Fitting a minibinder to a BamD-like domain

How does a small protein cover a surface where tryptophan, tyrosine and leucine lie among aspartates and arginines? It has to shelter the hydrophobic groups from water while leaving the charges solvated or paired. That is the problem posed by our target, a bacterial outer membrane lipoprotein BamD-like domain-containing protein.

Here is the target: MQDSNCAPGIVWQTEPEIALQEARDTHRLSYVFVYRPGCPGCRLMDEGTLRKSPVRQALAHWVCLRLTEHHPFAQARDLFWYPEHLTLDPSGGLLRRHSGYLPADEFIPWLLLAEGDQALRRARYEQATDYFSRVTASYPASGWAPEAVYWLGAASYLATDSAVELHRHWRVLRQRYPDSLWAHKVQADWRMPEVR

And here is the starting binder, 89 residues long: MPYFESEEENESIIEAKEFIRAVLEGFKEGKVSREEAVEYFMKQPDLVKLIAPHLLRKLAKAEDDPEERRSLEDLLELLLEADERERRR

This is the structural model for those sequences.
Amino acid sequence: MQDSNCAPGIVWQTEPEIALQEARDTHRLSYVFVYRPGCPGCRLMDEGTLRKSPVRQALAHWVCLRLTEHHPFAQARDLFWYPEHLTLDPSGGLLRRHSGYLPADEFIPWLLLAEGDQALRRARYEQATDYFSRVTASYPASGWAPEAVYWLGAASYLATDSAVELHRHWRVLRQRYPDSLWAHKVQADWRMPEVR
Amino acid sequence: MPYFESEEENESIIEAKEFIRAVLEGFKEGKVSREEAVEYFMKQPDLVKLIAPHLLRKLAKAEDDPEERRSLEDLLELLLEADERERRR
């Protein structure tokens, strides 16, 4: 199978100022991969995850920036664990940050969460629900899936102004992912109300 | 049990909305400055921060008084600027 050879290779920027300007000019999100030479997780990203066709396809519309740990951009962010992954909005604002190796089935849903976050912040609530639902539909076993269901509920509420839609999704969260931190979060925010 | 779960989820949302409305009421009454209102929102959990711009947009669109509408729109822009600045750090 030639899956890794079917998608265009990732075009890496190495200068943050140029990458961020391109992101602003083209209204694209940025993925920043910060690595330390000799780091096992960094090699697993370079030789595994980032070579897989589905990952390359997912990144095709992102500005991609690759930096060593020594770059001033990385130094300014107090990174202590490598590889470090950042997603940035088109203005260079942080959307998500994650430390450590991510296999493809964790990396792609992590990118979808960032796209959903950006849609939420832009008040594109229907678009946000599309991104978050793709995680739950295509990556239900991902460690990111419980969080995706949480934000799907929030986005659906904001899109429809309907608490019914929020409750429908948060019920799925508690039922499907009962041991997740996100299911516990919605339970911890609640008390059984007296009948009103 | 749909009723049980609906009530729990409704109260969490109600609490976030009530906090936001309290801050906005203080702002409209002149008891909370524009800058103070933004500080209150920026220190809150992400759910409150995400909901506050939504409510501000709705309130501004519904406001008939042009001066009050402009005041709500200015607050919204300051909040969005503060959020963008925080995320660039």

Every structure here is modeled, so every effect on binding is a prediction, not a measurement.

At the outset, the binder's helix 1 and the following loop lie near the target's H167 and R174, and helix 2 meets target Y157. Helix 4 reaches target W151, L158 and D161, while helix 5 pairs charges with target D89 and R121. Replacements are always in the binder, and each design starts from the best so far, which we call the parent.

Design 1. We begin with E8->Q, at a helix 1 glutamate that grazes the target's M192 and P193. Should the binder carry it, predicted affinity rises, so this becomes the parent. The binder shifts, the backbone of Q8 hydrogen-bonds to target H167, and I13 leaves target L166. Removing the charge may favor this new seating.

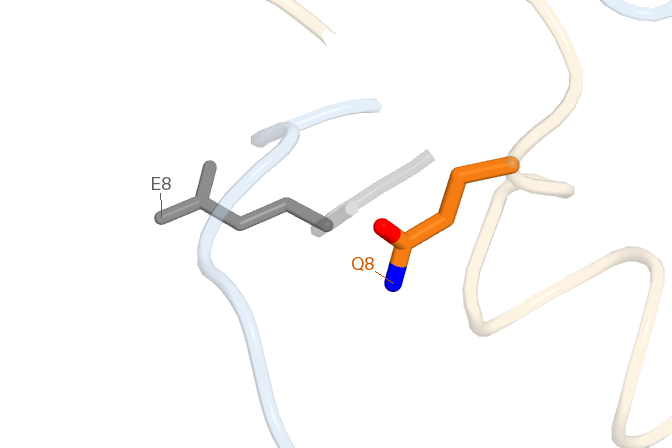
E8->Q, with the old binder laid onto the new pose; in close-ups, old side chains are gray, new ones orange and any target residues blue. Dashes in these pictures mark polar contacts in a single prediction; the discussion ignores those that don't recur across predictions.

Design 2. Next comes F4->P/E9->Q/L50->F/R87->Y. F4 rests on target H167, which E9 skims; L50 sits against target L120, W151 and L158; and R87 forms a salt bridge with target D89. The resulting binder is predicted to fall far short of the parent. It cannot be placed reliably, so the lost salt bridge and crowding at position 50 are only suspects.

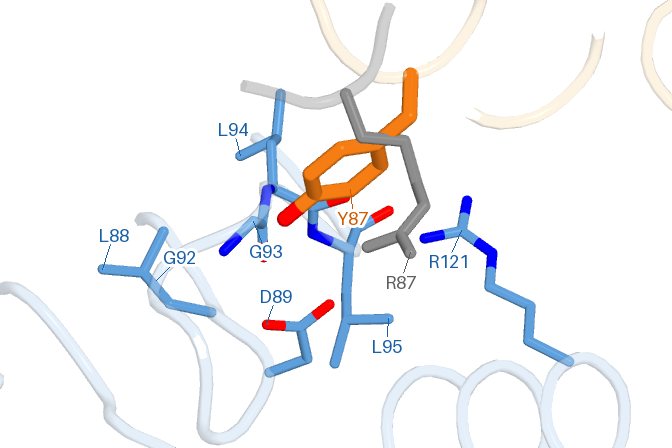
R87->Y, laid onto the parent's pose, near target D89, L94 and R121.

Design 3. In E9->L/H54->V/E84->Y/R88->T, only H54 starts with substantial contacts, hydrogen-bonding to target Y125 and D161 and leaning on L158. If these replacements go ahead, the parent is expected to remain much the better binder. No dependable pose emerges. Valine cannot make histidine's side-chain hydrogen bonds, which may account for some of the loss.

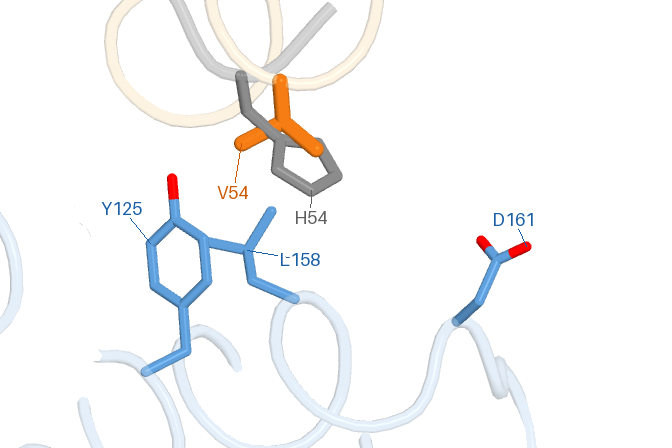
H54->V with target Y125, L158 and D161.

Design 4. Now take Q8->E/K17->E/H54->K/A62->S. Q8 hydrogen-bonds to target H167, K17 to target Y157, and H54 to target Y125 and D161; A62 has no lasting partner. Following these replacements, modeled binding is far weaker, and the geometry is uncertain. Lysine might complement the aspartate in charge, but perhaps it substitutes poorly for a compact ring.

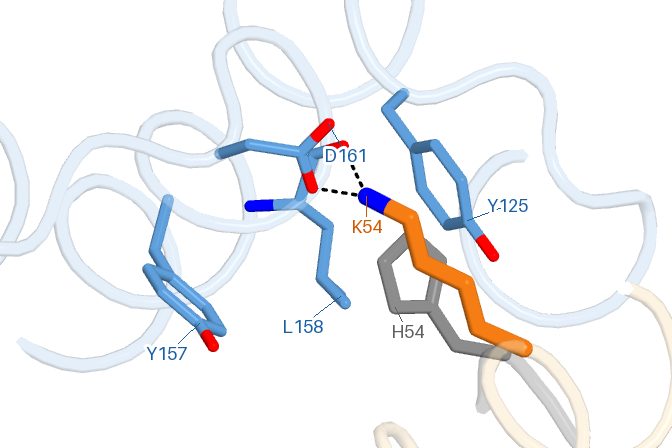
H54->K with target Y125, Y157, L158 and D161.

Design 5. S6->Y/E7->F/K58->Y/R88->Q changes three residues at the fringe of the interface, along with K58, which pairs with target D161. Should the binder carry this set, computed affinity drops sharply, with no trustworthy pose. Losing the charge pair is one plausible cause, and the added aromatic bulk is another.

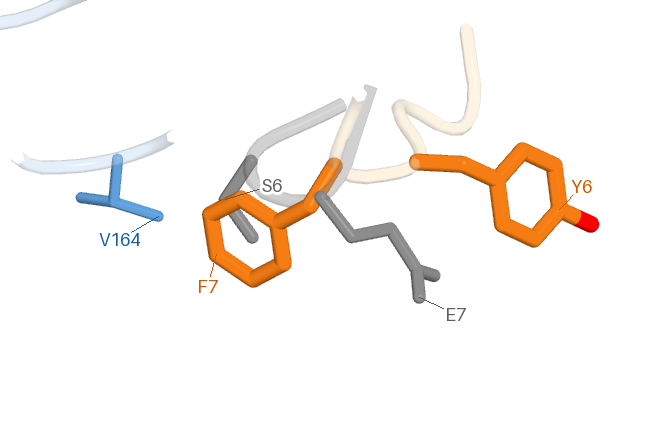
S6->Y/E7->F, laid onto the parent's pose, near target V164.

Design 6. Consider F4->Q/I13->V/E15->L/H54->A. F4 lies against target H167, I13 against target Y157, and H54 links target Y125 and D161; E15 has no regular contact. This binder underperforms the parent in the prediction, and its placement is unclear. Shortening the side chains at 13 and 54 may remove useful packing and hydrogen bonds.

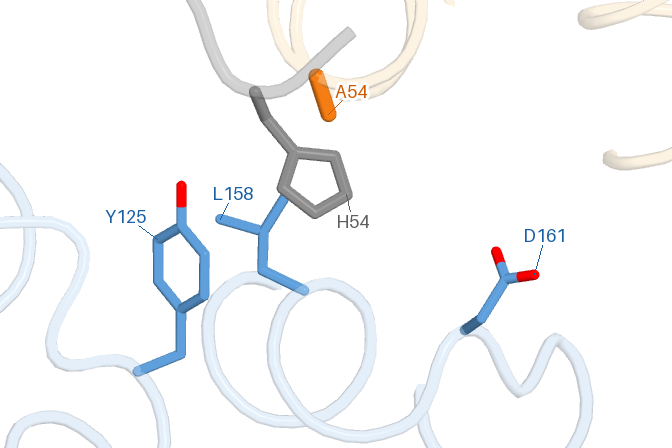
H54->A with target Y125, L158 and D161.

Design 7. In Y3->L/N10->D, Y3 has no stable contact, while the loop residue N10 nestles against target L166 and W170. If the pair goes ahead, the parent keeps the predicted advantage. A charge beside those hydrophobic groups could be costly in this parent, though we have no reliable pose to check.

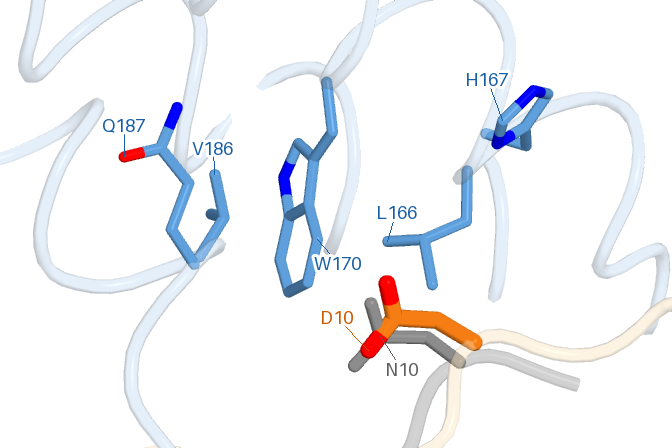
N10->D with target L166, H167 and W170.

Design 8. E9->N alone changes a loop residue that only brushes target Y157, A163 and H167. Following this replacement, the target is predicted to be bound far less well, with no convincing pose. Such faint contacts do not explain so large a loss.

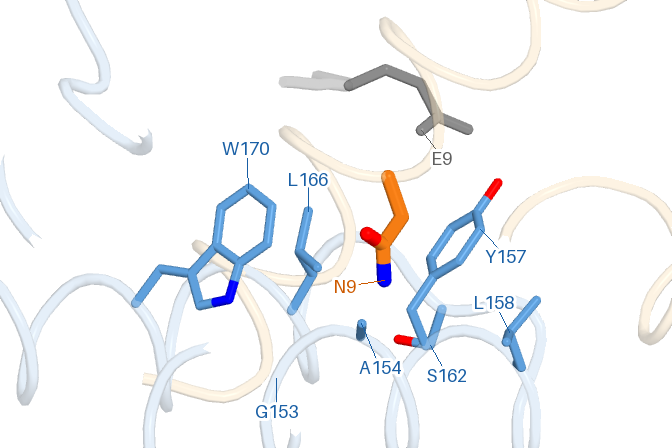
E9->N, laid onto the parent's pose, near target Y157, L166 and W170.

Design 9. F4->S/E9->Y/N10->Q/H54->N revisits F4 on target H167, the loosely engaged E9, N10 on target L166 and W170, and H54 between target Y125 and D161. Should the binder carry these, predicted affinity holds about steady, and the parent stays. In a different pose, S4 and Q10 disengage, Y9 packs and hydrogen-bonds with target Y157, and N54 retains target L158 and D161. Gains and losses may cancel.

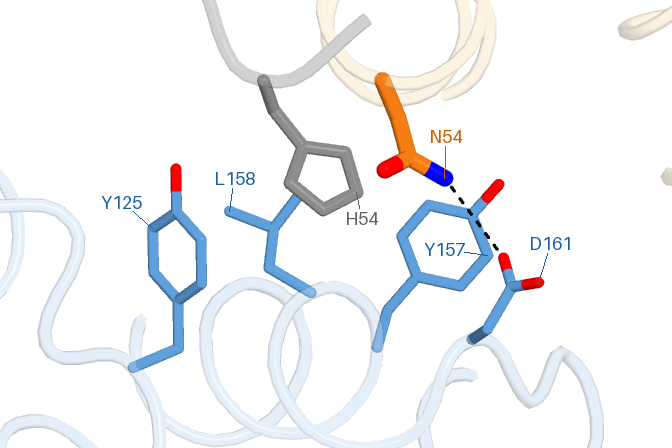
H54->N with target Y125, Y157, L158 and D161.

Design 10. Q8->E/D64->K restores glutamate where the backbone of Q8 bonds to target H167, and reverses a loop charge that has no steady partner. This binder is predicted to outperform the parent by a wide margin, and it takes over. Neither new residue holds the target, but the pose shifts: helix 4 residues L47, I51 and R57 gain target W170, Y157 and Y125 respectively, while a few other contacts lapse. Only K64 now differs from the starting sequence, so the gain over the start belongs to it, perhaps through overall charge or loop shape.

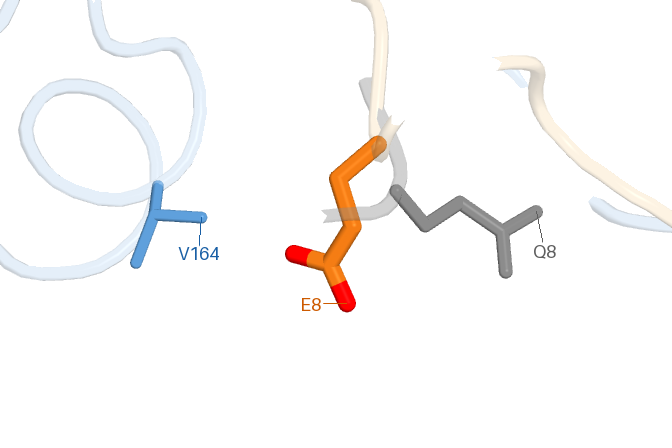
Q8->E near target V164.

Design 11. I13->F puts a ring where isoleucine lies against target Y157. If it goes ahead, the parent is computed to be by far the better binder. F13 still meets that tyrosine, but the binder moves, E11 and S12 lose target D189, and I51 loses target Y157. The larger side chain seems to push its neighbors out of register.

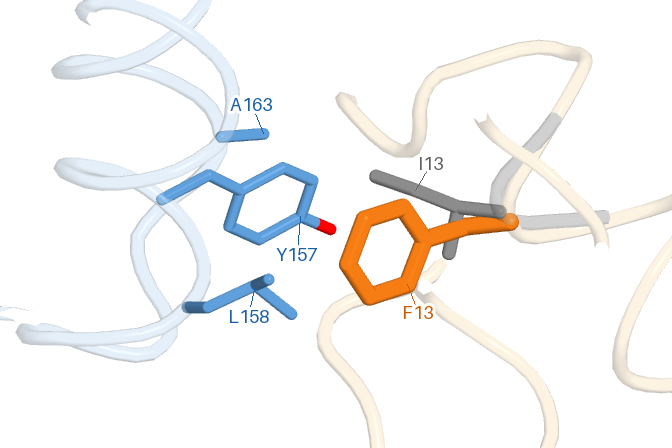
I13->F with target Y157, L158 and A163.

Design 12. E9->N returns, in a parent where E9 skims target A163, H167 and R191. Following the replacement, modeled binding is about as good as before, and the parent stays. N9 just brushes target H167. Compare design 8: the cost of a replacement apparently depends on the surrounding sequence and pose.

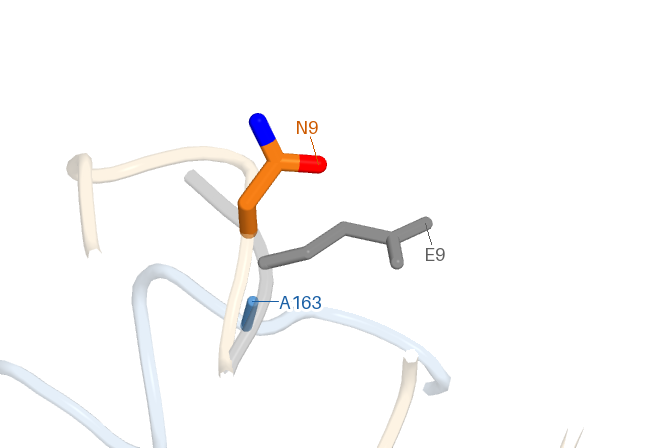
E9->N near target A163.

Design 13. N10->K/I13->W enlarges N10, which sits on target L166 and H167, and I13, on target Y157. Should the binder carry both, expected affinity falls steeply. K10 disengages; W13 keeps its partner, but the shifted binder loses contacts with target D189 and the bond from R57 to target Y125. As in design 11, bulk at position 13 is a likely contributor.

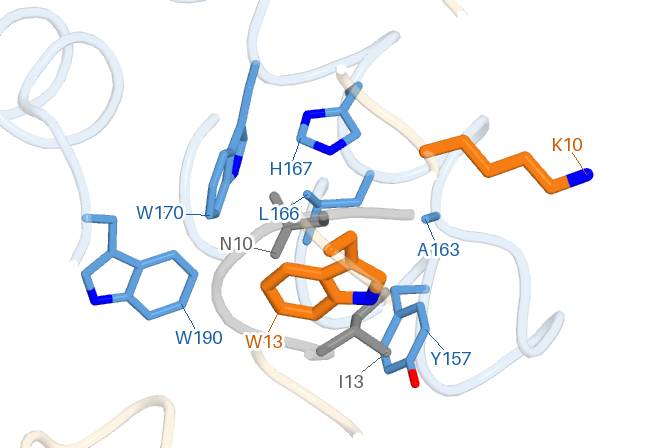
N10->K/I13->W, with the old binder laid onto the new pose, near target Y157, L166 and H167.

Design 14. In Y3->L/N10->Y/I14->Q/R88->N, Y3 is unengaged, N10 contacts target L166 and H167, I14 rests on target R191, and R88 grazes the target loop around G93. The new binder is predicted to perform like the parent, which we keep. Y10 adds target W170, W190 and a hydrogen bond to H167, and N88 bonds to the backbone of target G93, while Q14 nearly loses its partner. The added contacts may merely repay the lost packing and displaced water.

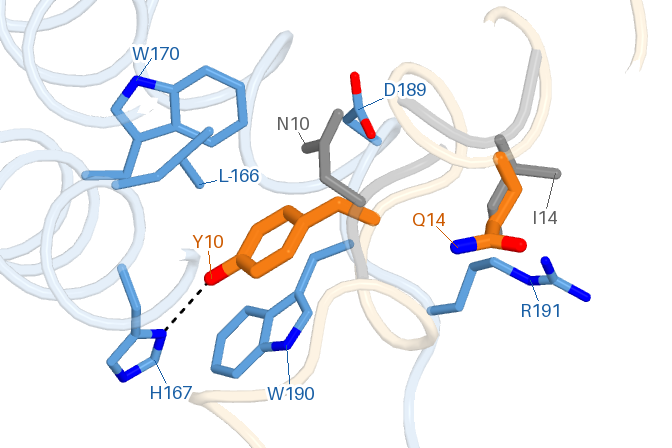
N10->Y/I14->Q with target H167, W170, W190 and R191.

Design 15. Now we have E9->N/N10->D/S12->N/P53->A. E9 is peripheral, N10 lies on target L166 and H167, S12 hydrogen-bonds to target D189, and P53 has no lasting contact. If these go ahead, the parent is outperformed in predicted binding, so all four carry forward. The backbone of N9 bonds to target H167, and D10 rests against that histidine. Elsewhere, E7 gains a backbone bond with target V164 and a salt bridge with R171, while L47 takes over target W151 from L50. The loop may be reseating helix 1, and alanine may regularize helix 4, but we cannot credit any one replacement.

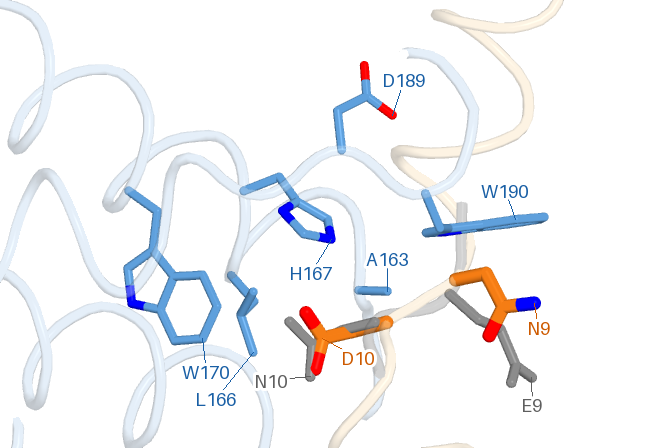
E9->N/N10->D with target A163, L166, H167 and W170.

Design 16. In P2->G/Y3->D/L47->R/K58->H, P2 brushes target R191, Y3 lies on target M192, L47 tucks against target W151, A154 and W170, and K58 pairs with target D161. Following these replacements, predicted binding is far poorer, and no pose is dependable. Arginine in that hydrophobic patch is a plausible cause, as is trading a charged lysine for a mostly neutral histidine.

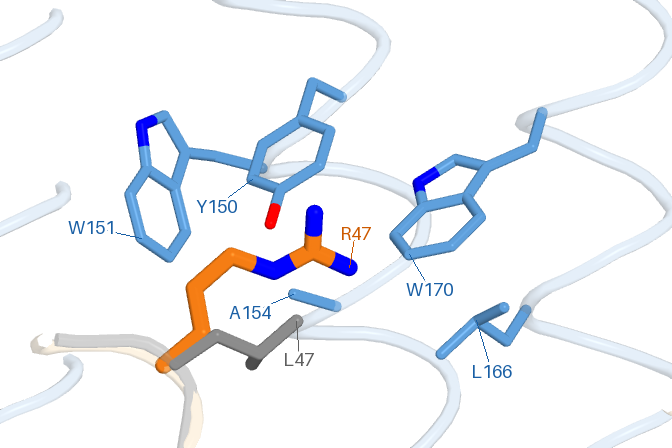
L47->R, laid onto the parent's pose, near target W151, A154 and W170.

Design 17. Y3->T/R87->V replaces Y3, on target M192, and R87, which pairs with target D89 and bonds to the backbone of L94. Should the binder carry both, computed affinity falls. T3 disengages, V87 simply rests on target L94, and in the shifted pose D83 and E84 lose their bonds to target R121 and S91. Disruption of this polar network probably outweighs the new packing.

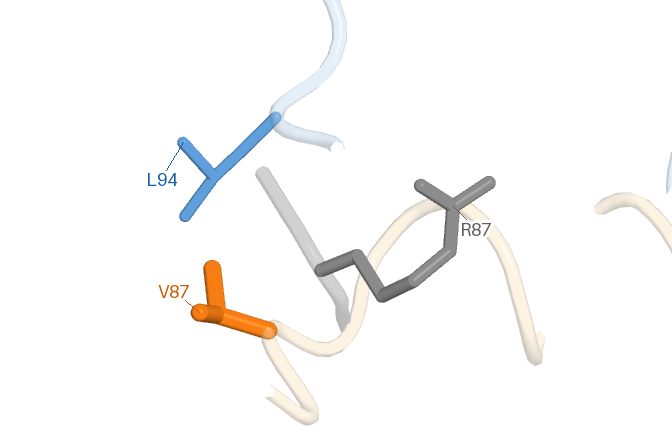
R87->V, with the old binder laid onto the new pose, beside target L94.

Design 18. E5->R reverses a helix 1 charge that has no steady partner in this parent. The binder bearing it is predicted to match the parent, which stays. R5 reaches target H167 and the backbone of V186 with hydrogen bonds, but immobilizing a long, well-solvated side chain may cost about as much as they return.

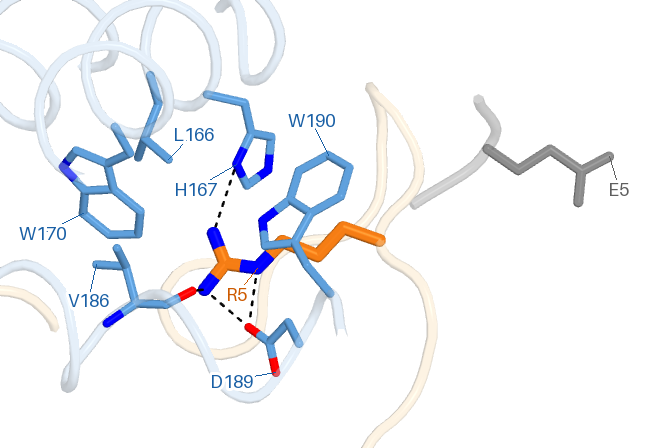
E5->R, with the old binder laid onto the new pose, near target H167 and V186.

The best overall is design 15, which is predicted to bind far better than the start and has a confidently modeled interface. It carries E9->N/N10->D/S12->N/P53->A/D64->K.

Here is its sequence: MPYFESEENDENIIEAKEFIRAVLEGFKEGKVSREEAVEYFMKQPDLVKLIAAHLLRKLAKAEKDPEERRSLEDLLELLLEADERERRR

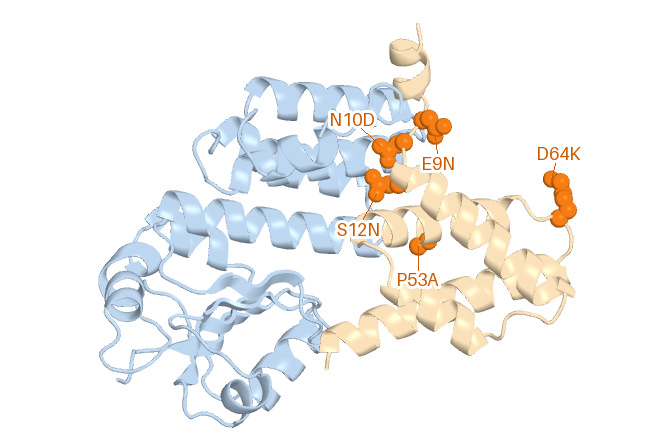
The final complex, with the target pale blue, the binder pale orange and side chains that differ from the start as orange spheres.

So what does this target want? The predictions favor an aliphatic center with polar partners around it. Binder L47 covers target W151, A154 and W170, L50 meets target L120, and I13 and I51 lie against target Y157. Alongside, they favor a compact hydrogen-bonding residue at binder position 54, such as histidine, with R57 and K58 serving target Y125 and D161. On helix 5, they favor D83, E84 and R87 opposite target R121, S91 and D89. The preferred binder also pairs E7 with target R171, presents small polar loop residues to target H167, and has K64 outside the interface.

The predictions argue against aromatic bulk at binder position 13. More tentatively, since these replacements came in groups, they discourage charge at 47, nonpolar residues or lysine at 54, and giving up K58 or R87. Above all, they favor changes that seat the whole binder well, because extra contacts at one position need not raise predicted affinity.